# An antibody Fv against a bacterial DUF2442 domain

The site on this bacterial DUF2442 domain-containing protein posed a problem of solvation. Its helical and strand surfaces carried carboxylates and amides, interspersed with small hydrophobic and glycine patches, and a binder had to cover them while replacing the hydrogen bonds they would otherwise make with water. All structures and binding outcomes here came from computational prediction, not measurement.

Target sequence: MNPRVQKVKPLDNFKLLVVFENGEERIFDVAPYLDKGVFTELRALNVFNSAHVAGGTVQWGNEADLCPDTLFEDSVPYKKQTI

Starting Fv: VH: QVQLTESGPGLVAPSQSLSITCTVSGFSLSSAHLHWVRQPPGKGLEWLVVIFHGGYAKYNSALKSRLSISKDNSKSQVFLKMNSLQTDDTAMYYCARMSRRAYWGQGTTLTVSS VL: DIELTQSPATLSVTPGDSVSLSCRASQSDNLLFHWYQQKSHESPRLLIKYDSTLVSGIPSRFSGSGSGTDFTLSINSVETEDFGMYFCQQHHESTRTFGGGTKLEIK

Predicted structure:
């Protein structure tokens, strides 16, 4: 069973840093969603930066949200920069 | 056509509980979030609560101890309960959708009086 | 607990005047602002969302602006149907707060 979202931070280029309840930190790319329905409004930076945790997933201030399984399965592990 | 219709008891005595219902049509509650907002006579709007499509809810922190929200997707109904009513809970109560467009019901009046 | 302060409480104007209504938040913290109009005996009507986005079907004489804690609704050349109450609303992390309102009335 995939973990639920514990914390989220919006990043540059429509990416999210997502911290899951199991301690994993992953990068999720929102860009593929930006031409779809309510997600088109996320192109405005103030709306994108409203990302927050609600009900174990990520929601934005226009009430768009993503399935927590999608957030986990379609993200990649976050690697801190070593350079 | 999106429609929201509130219904409630109209008049309630102090210290009793309120139960009011929002009945929706033109959309599915399983894919929409619903809000309750109230307005005392001659005063401003006060946001009370949202219930999200998945059933998760967030409450106005000042009123959280007295409020509960639930829904029945198959009946297209959202239910607001408020305990320990006082006269200053007298207001018009609205349900609303606030996603993309704002849709509001016409409201239902609650009077709390002995 | 984010509080919104609207000013002035009342604006008395003649049709054709241009006006600005102020909304100030108690904290600056990734807020989204919306503006509603409410006429007597009616439900609120959304005019502006996400600080400055004009809602479809709303006349272009309405506009929203601002940043941080200070937001403004502007009405260019007030028309007679514009008189009524105006409320700002903020969104922060799934909760919302309304301002106390500004009454726009005919002078």

Residues are numbered sequentially along each chain, not by an antibody scheme. Each design was compared with its parent, the best design up to that point.

## CDR-L3 and the surrounding loops

The first design combined light-chain E93T, S94L and R96Y, and was expected to hurt binding badly. In the parent, E93 had rested against target H52, S94 had hydrogen-bonded to target H52 and Q59, and R96 had formed a salt bridge with target E63. The variant could not be placed reliably. Removing the carboxylate's positive partner was a plausible cause, though it was not tested alone.

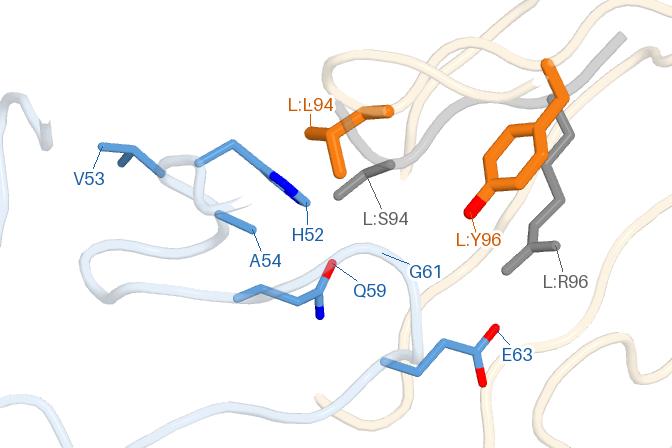
Light-chain S94L and R96Y near target H52, Q59 and E63, with old side chains gray, new ones orange and target residues blue. Each close-up shows one of several predicted models, with close polar atoms joined by dashes; the description keeps to bonds found in a majority of the models.

Heavy-chain G54N with light-chain S94G was expected to make little difference. N54 only grazed target A54, G55 and T57. G94 gave up the serine's side-chain hydrogen bonds but kept the backbone bond to target H52. Elsewhere, heavy-chain K58 bonded to the target V53 backbone and heavy-chain R100 paired with target E41. Either the hydroxyl mattered little or these gains offset its loss. The parent stayed.

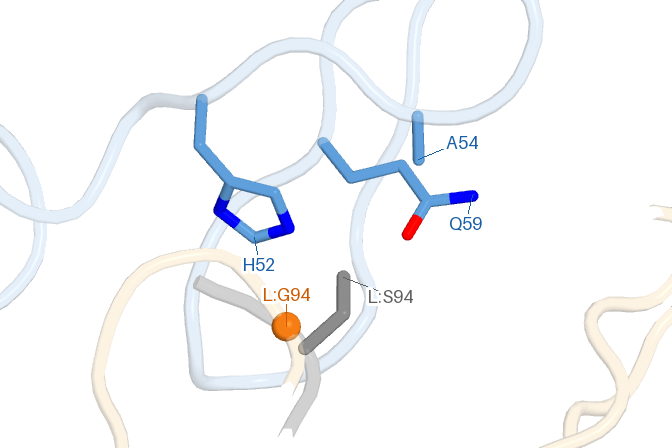
Light-chain S94G beside target H52, A54 and Q59.

Heavy-chain R100H with light-chain L32I and S94D was expected to hurt severely. R100 had touched target V38, and L32 had lain across target N46, V47, S50 and G61. No dependable complex emerged, leaving the cause open, although D94 added another acid to a loop facing an already acidic site.

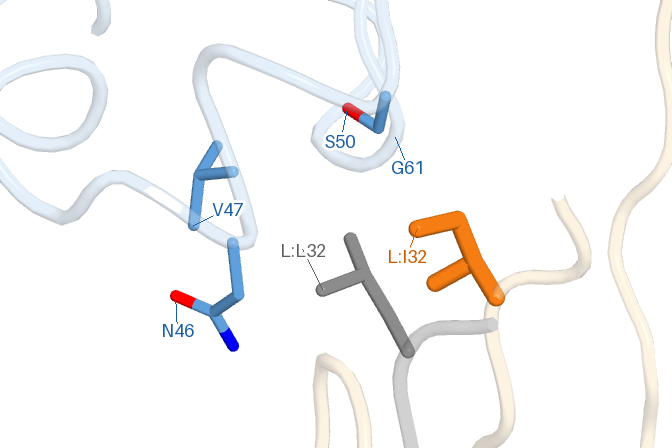
Light-chain L32I with target N46, V47, S50 and G61.

Heavy-chain H33F with light-chain H91T and S94G was expected to help greatly. F33 lost the histidine's hydrogen bond to the target E63 backbone but lay against both Q59 and E63. T91 still covered target G61, while G94 only brushed target H52 and Q59. Heavy-chain R100 left target V38, and light-chain L32 left V47. A nonpolar ring may have suited the methylene stems of Q59 and E63, but its share of the gain was not isolated. All three substitutions passed into the new parent.

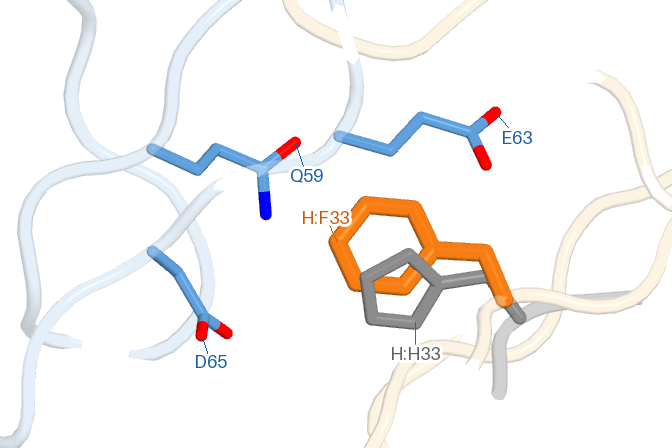
Heavy-chain H33F with target Q59, E63 and D65.

## The light chain at the helical edge

Light-chain Y50D and D51T together were expected to hurt substantially. Y50 had hydrogen-bonded to target E41, contacted E41, V47 and N62, and made a backbone bond to N46. The shorter D50 reached only N46 and V47, and T51 lost the aspartate's hydrogen bond to N46. Light-chain L32 regained target V47, apparently poor compensation.

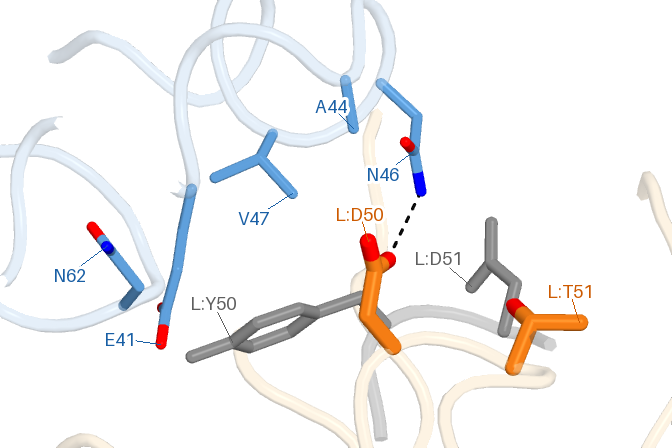
Light-chain Y50D and D51T with target E41, N46, V47 and N62.

The reversion heavy-chain F33H, paired with light-chain Y50H, was expected to hurt, though more moderately. H33 recovered its bond to the target E63 backbone and lost Q59. H50 kept target N46, V47 and N62 but no longer reached E41. A ring thus seemed to preserve part of the tyrosine's role, although the cost could not be divided between the two positions.

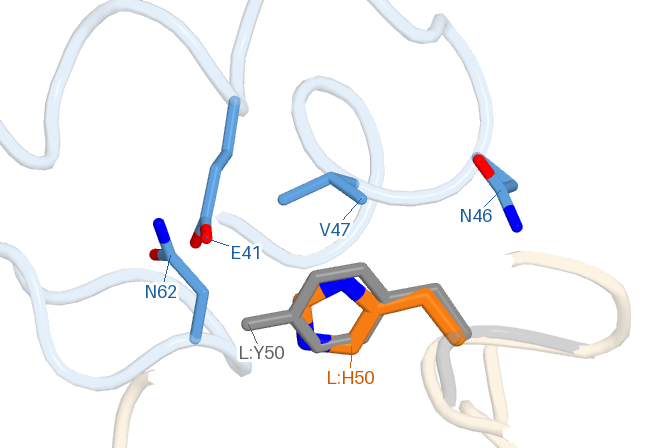
Light-chain Y50H with target E41, N46, V47 and N62.

Heavy-chain Y56Q with light-chain L32P and T91D was expected to hurt considerably. Q56 still met target G55, but P32 lost target G61 and D91 only skimmed S50 and G61. Contacts shifted further away too: heavy-chain F33 and H53 gained bonds to target E63, while heavy-chain H35 lost its own and light-chain Y50 lost its bond to N46. Uncovering G61 may have unsettled the wider fit.

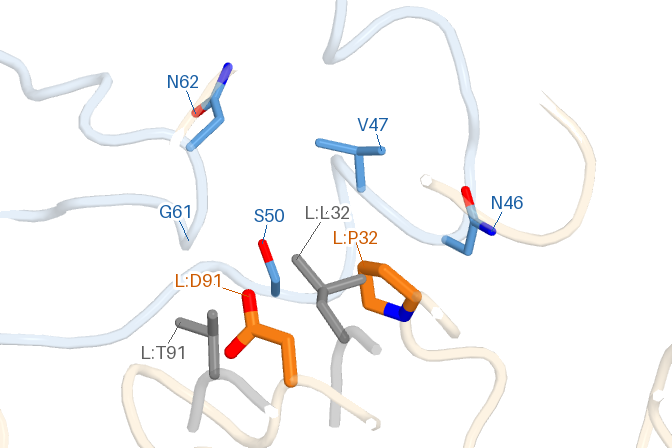
Light-chain L32P and T91D with target N46, S50 and G61.

Light-chain L32E with G94T was expected to hurt heavily, and the model found no trustworthy arrangement. Glutamate would have brought a charge where leucine had covered target N46, S50 and G61, probably at a cost in desolvation. Threonine may also have crowded the glycine's place near target H52 and Q59.

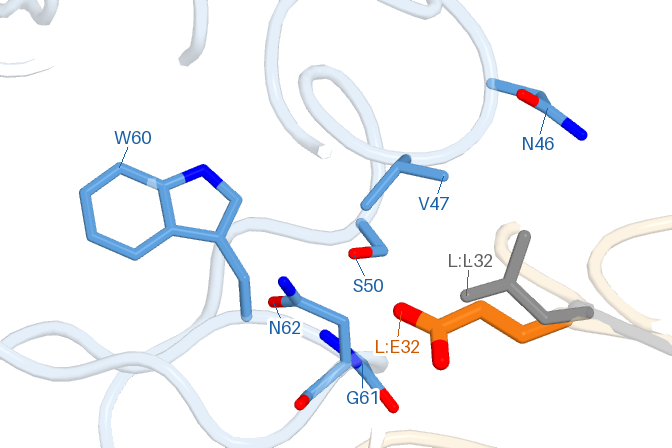
Light-chain L32E, laid onto the parent's pose, with target N46, V47, S50 and G61.

For light-chain L32S with Y50K, the expectation was a large loss of binding. The complex was too uncertain to show new contacts. Lysine might in principle have paired with target E41, but the design gave up both the leucine and the aromatic ring that had covered the patch from N46 to N62.

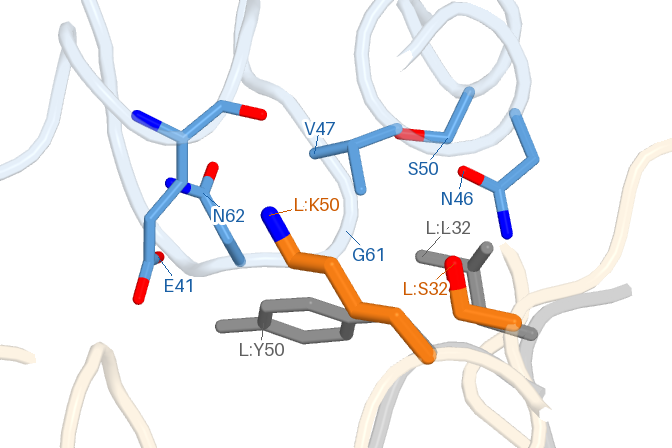
Light-chain Y50K and L32S, laid onto the parent's pose, with target E41, N46, V47 and G61.

## CDR-H2 and the opposite flank

Heavy-chain F52N with H53R was expected to help, by a clear margin. N52 traded the phenylalanine's contacts with target A54 and Q59 for a hydrogen bond to Q59. R53 stayed against target D65 and replaced the histidine's hydrogen bond with a salt bridge, while light-chain L32 regained target V47. Matching amide to amide and cation to carboxylate probably suited this polar strand surface. Both substitutions were carried forward.

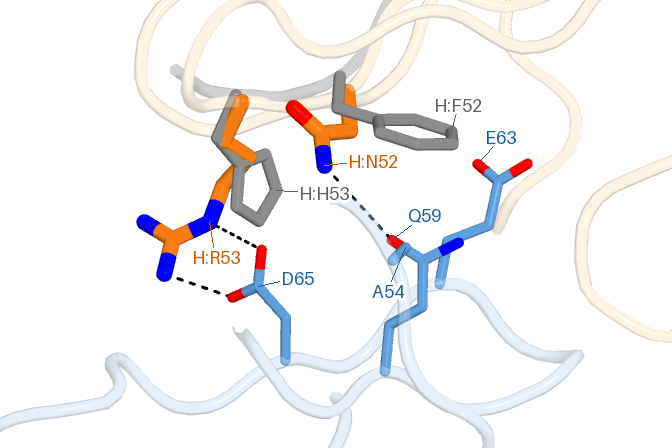
Heavy-chain F52N and H53R with target A54, Q59 and D65.

Heavy-chain R53L with light-chain L32I and Y50E was expected to hurt sharply. L53 still touched target D65 but could not pair with its charge. I32 kept target S50 and G61 while losing N46 and V47, and E50 put a negative charge close to target E41. Heavy-chain N52 also lost its bond to Q59. Both flanks appeared to have lost electrostatic complementarity.

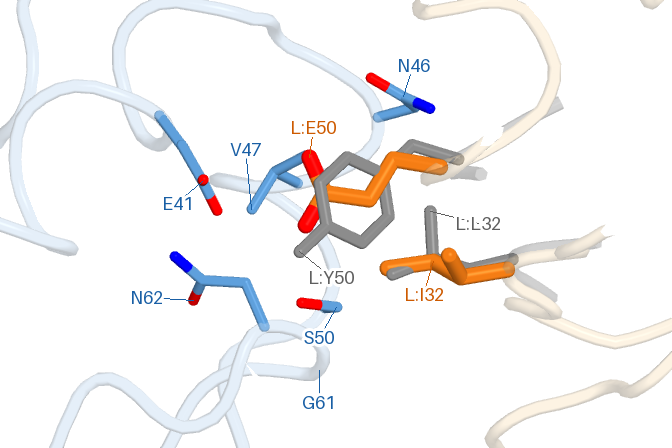
Light-chain Y50E and L32I with target E41, N46, V47 and S50.

Heavy-chain R100L with light-chain L31A was expected to leave binding essentially unchanged. Neither position had a persistent target contact in the parent, and afterwards only L100 came close, brushing target V38 and E41. The bond from heavy-chain N52 to target Q59 disappeared without evident penalty, suggesting that it was not essential. The parent was retained.

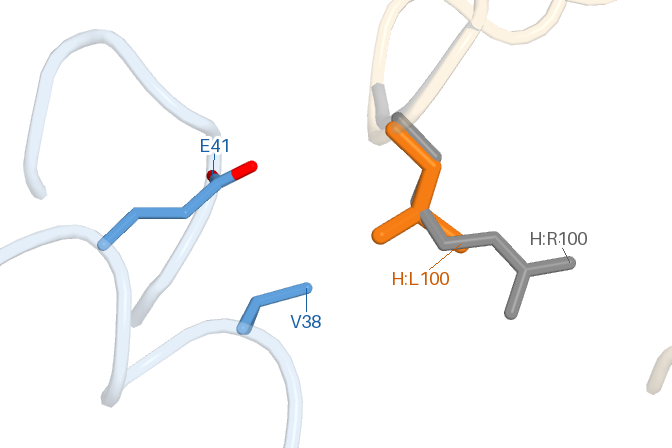
Heavy-chain R100L near target V38 and E41.

Heavy-chain N52A with light-chain L32V and Y50D was expected to hurt markedly. A52 could not hydrogen-bond to target Q59, and V32 scarcely reached target N46 and S50, losing V47 and G61. D50 kept N46 and V47 but set its charge near target E41. Thinner coverage and repulsion were the likely costs.

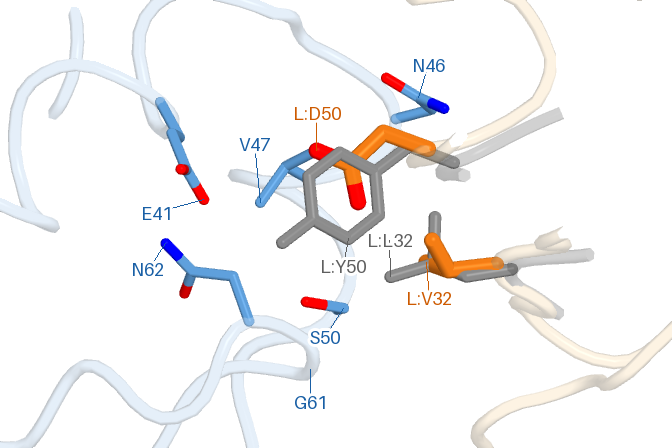
Light-chain Y50D and L32V with target E41, N46, V47 and S50.

Heavy-chain R53Y and M98K with light-chain N30S were expected to hurt a great deal. Y53 still contacted target D65, but a hydrogen bond replaced the salt bridge, and heavy-chain N52 lost its bond to Q59. Like their predecessors, K98 and S30 only grazed target E63 and N49, respectively. The lost charge pair may have contributed, but the contacts did not fully explain so large a drop.

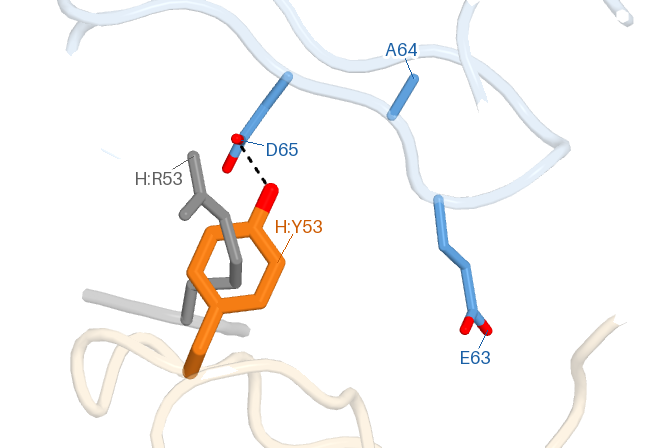
Heavy-chain R53Y with target E63, A64 and D65.

Heavy-chain R53Y with light-chain L32Y and Y50V was expected to hurt drastically. No credible binding geometry was obtained. The design removed the cation facing target D65 and the hydroxyl facing target E41, and put a bulkier ring in the leucine's place; any of these could have contributed.

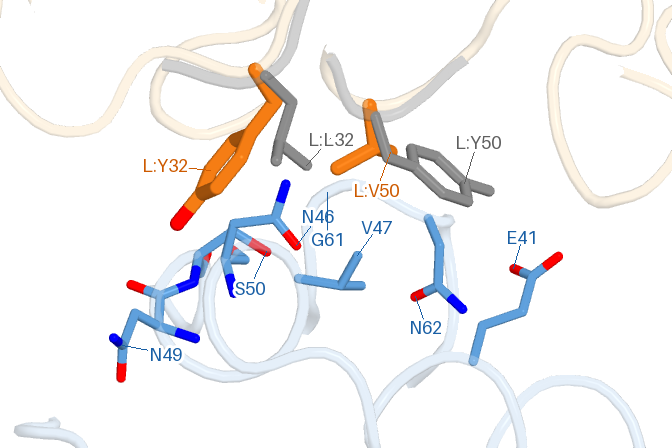
Light-chain Y50V and L32Y, laid onto the parent's pose, with target E41, N46, V47 and S50.

## The whole interface

The best design carried heavy-chain H33F, F52N and H53R with light-chain H91T and S94G. Its interface was modelled with confidence, and it was predicted to bind far better than the starting Fv.

Final sequence: VH: QVQLTESGPGLVAPSQSLSITCTVSGFSLSSAFLHWVRQPPGKGLEWLVVINRGGYAKYNSALKSRLSISKDNSKSQVFLKMNSLQTDDTAMYYCARMSRRAYWGQGTTLTVSS VL: DIELTQSPATLSVTPGDSVSLSCRASQSDNLLFHWYQQKSHESPRLLIKYDSTLVSGIPSRFSGSGSGTDFTLSINSVETEDFGMYFCQQTHEGTRTFGGGTKLEIK

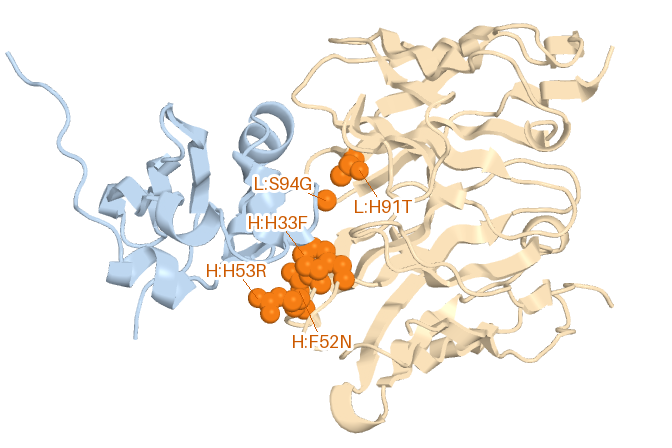
The final complex, with the target pale blue, the binder pale orange and side chains that differ from the start as orange spheres.

The predictions favored a positive partner for each target carboxylate: light-chain K49 for E41, light-chain R96 for E63, supported by heavy-chain H35, and heavy-chain R53 for D65. Along the strands they favored a nonpolar ring at heavy-chain 33, accepted an amide at heavy-chain 52, and tolerated glycine at light-chain 94. Heavy-chain Y56 covered target A54 and G55.

At the helical edge they favored leucine at light-chain 32 and tyrosine at light-chain 50, covering target V47 and its neighbors, with light-chain D51 bonding to N46. Every design that replaced that leucine or tyrosine was predicted to bind worse, although always alongside other substitutions. On that evidence, the changes to avoid were reshaping this pair, placing an acid beside target E41, and removing the positive charges facing E63 and D65.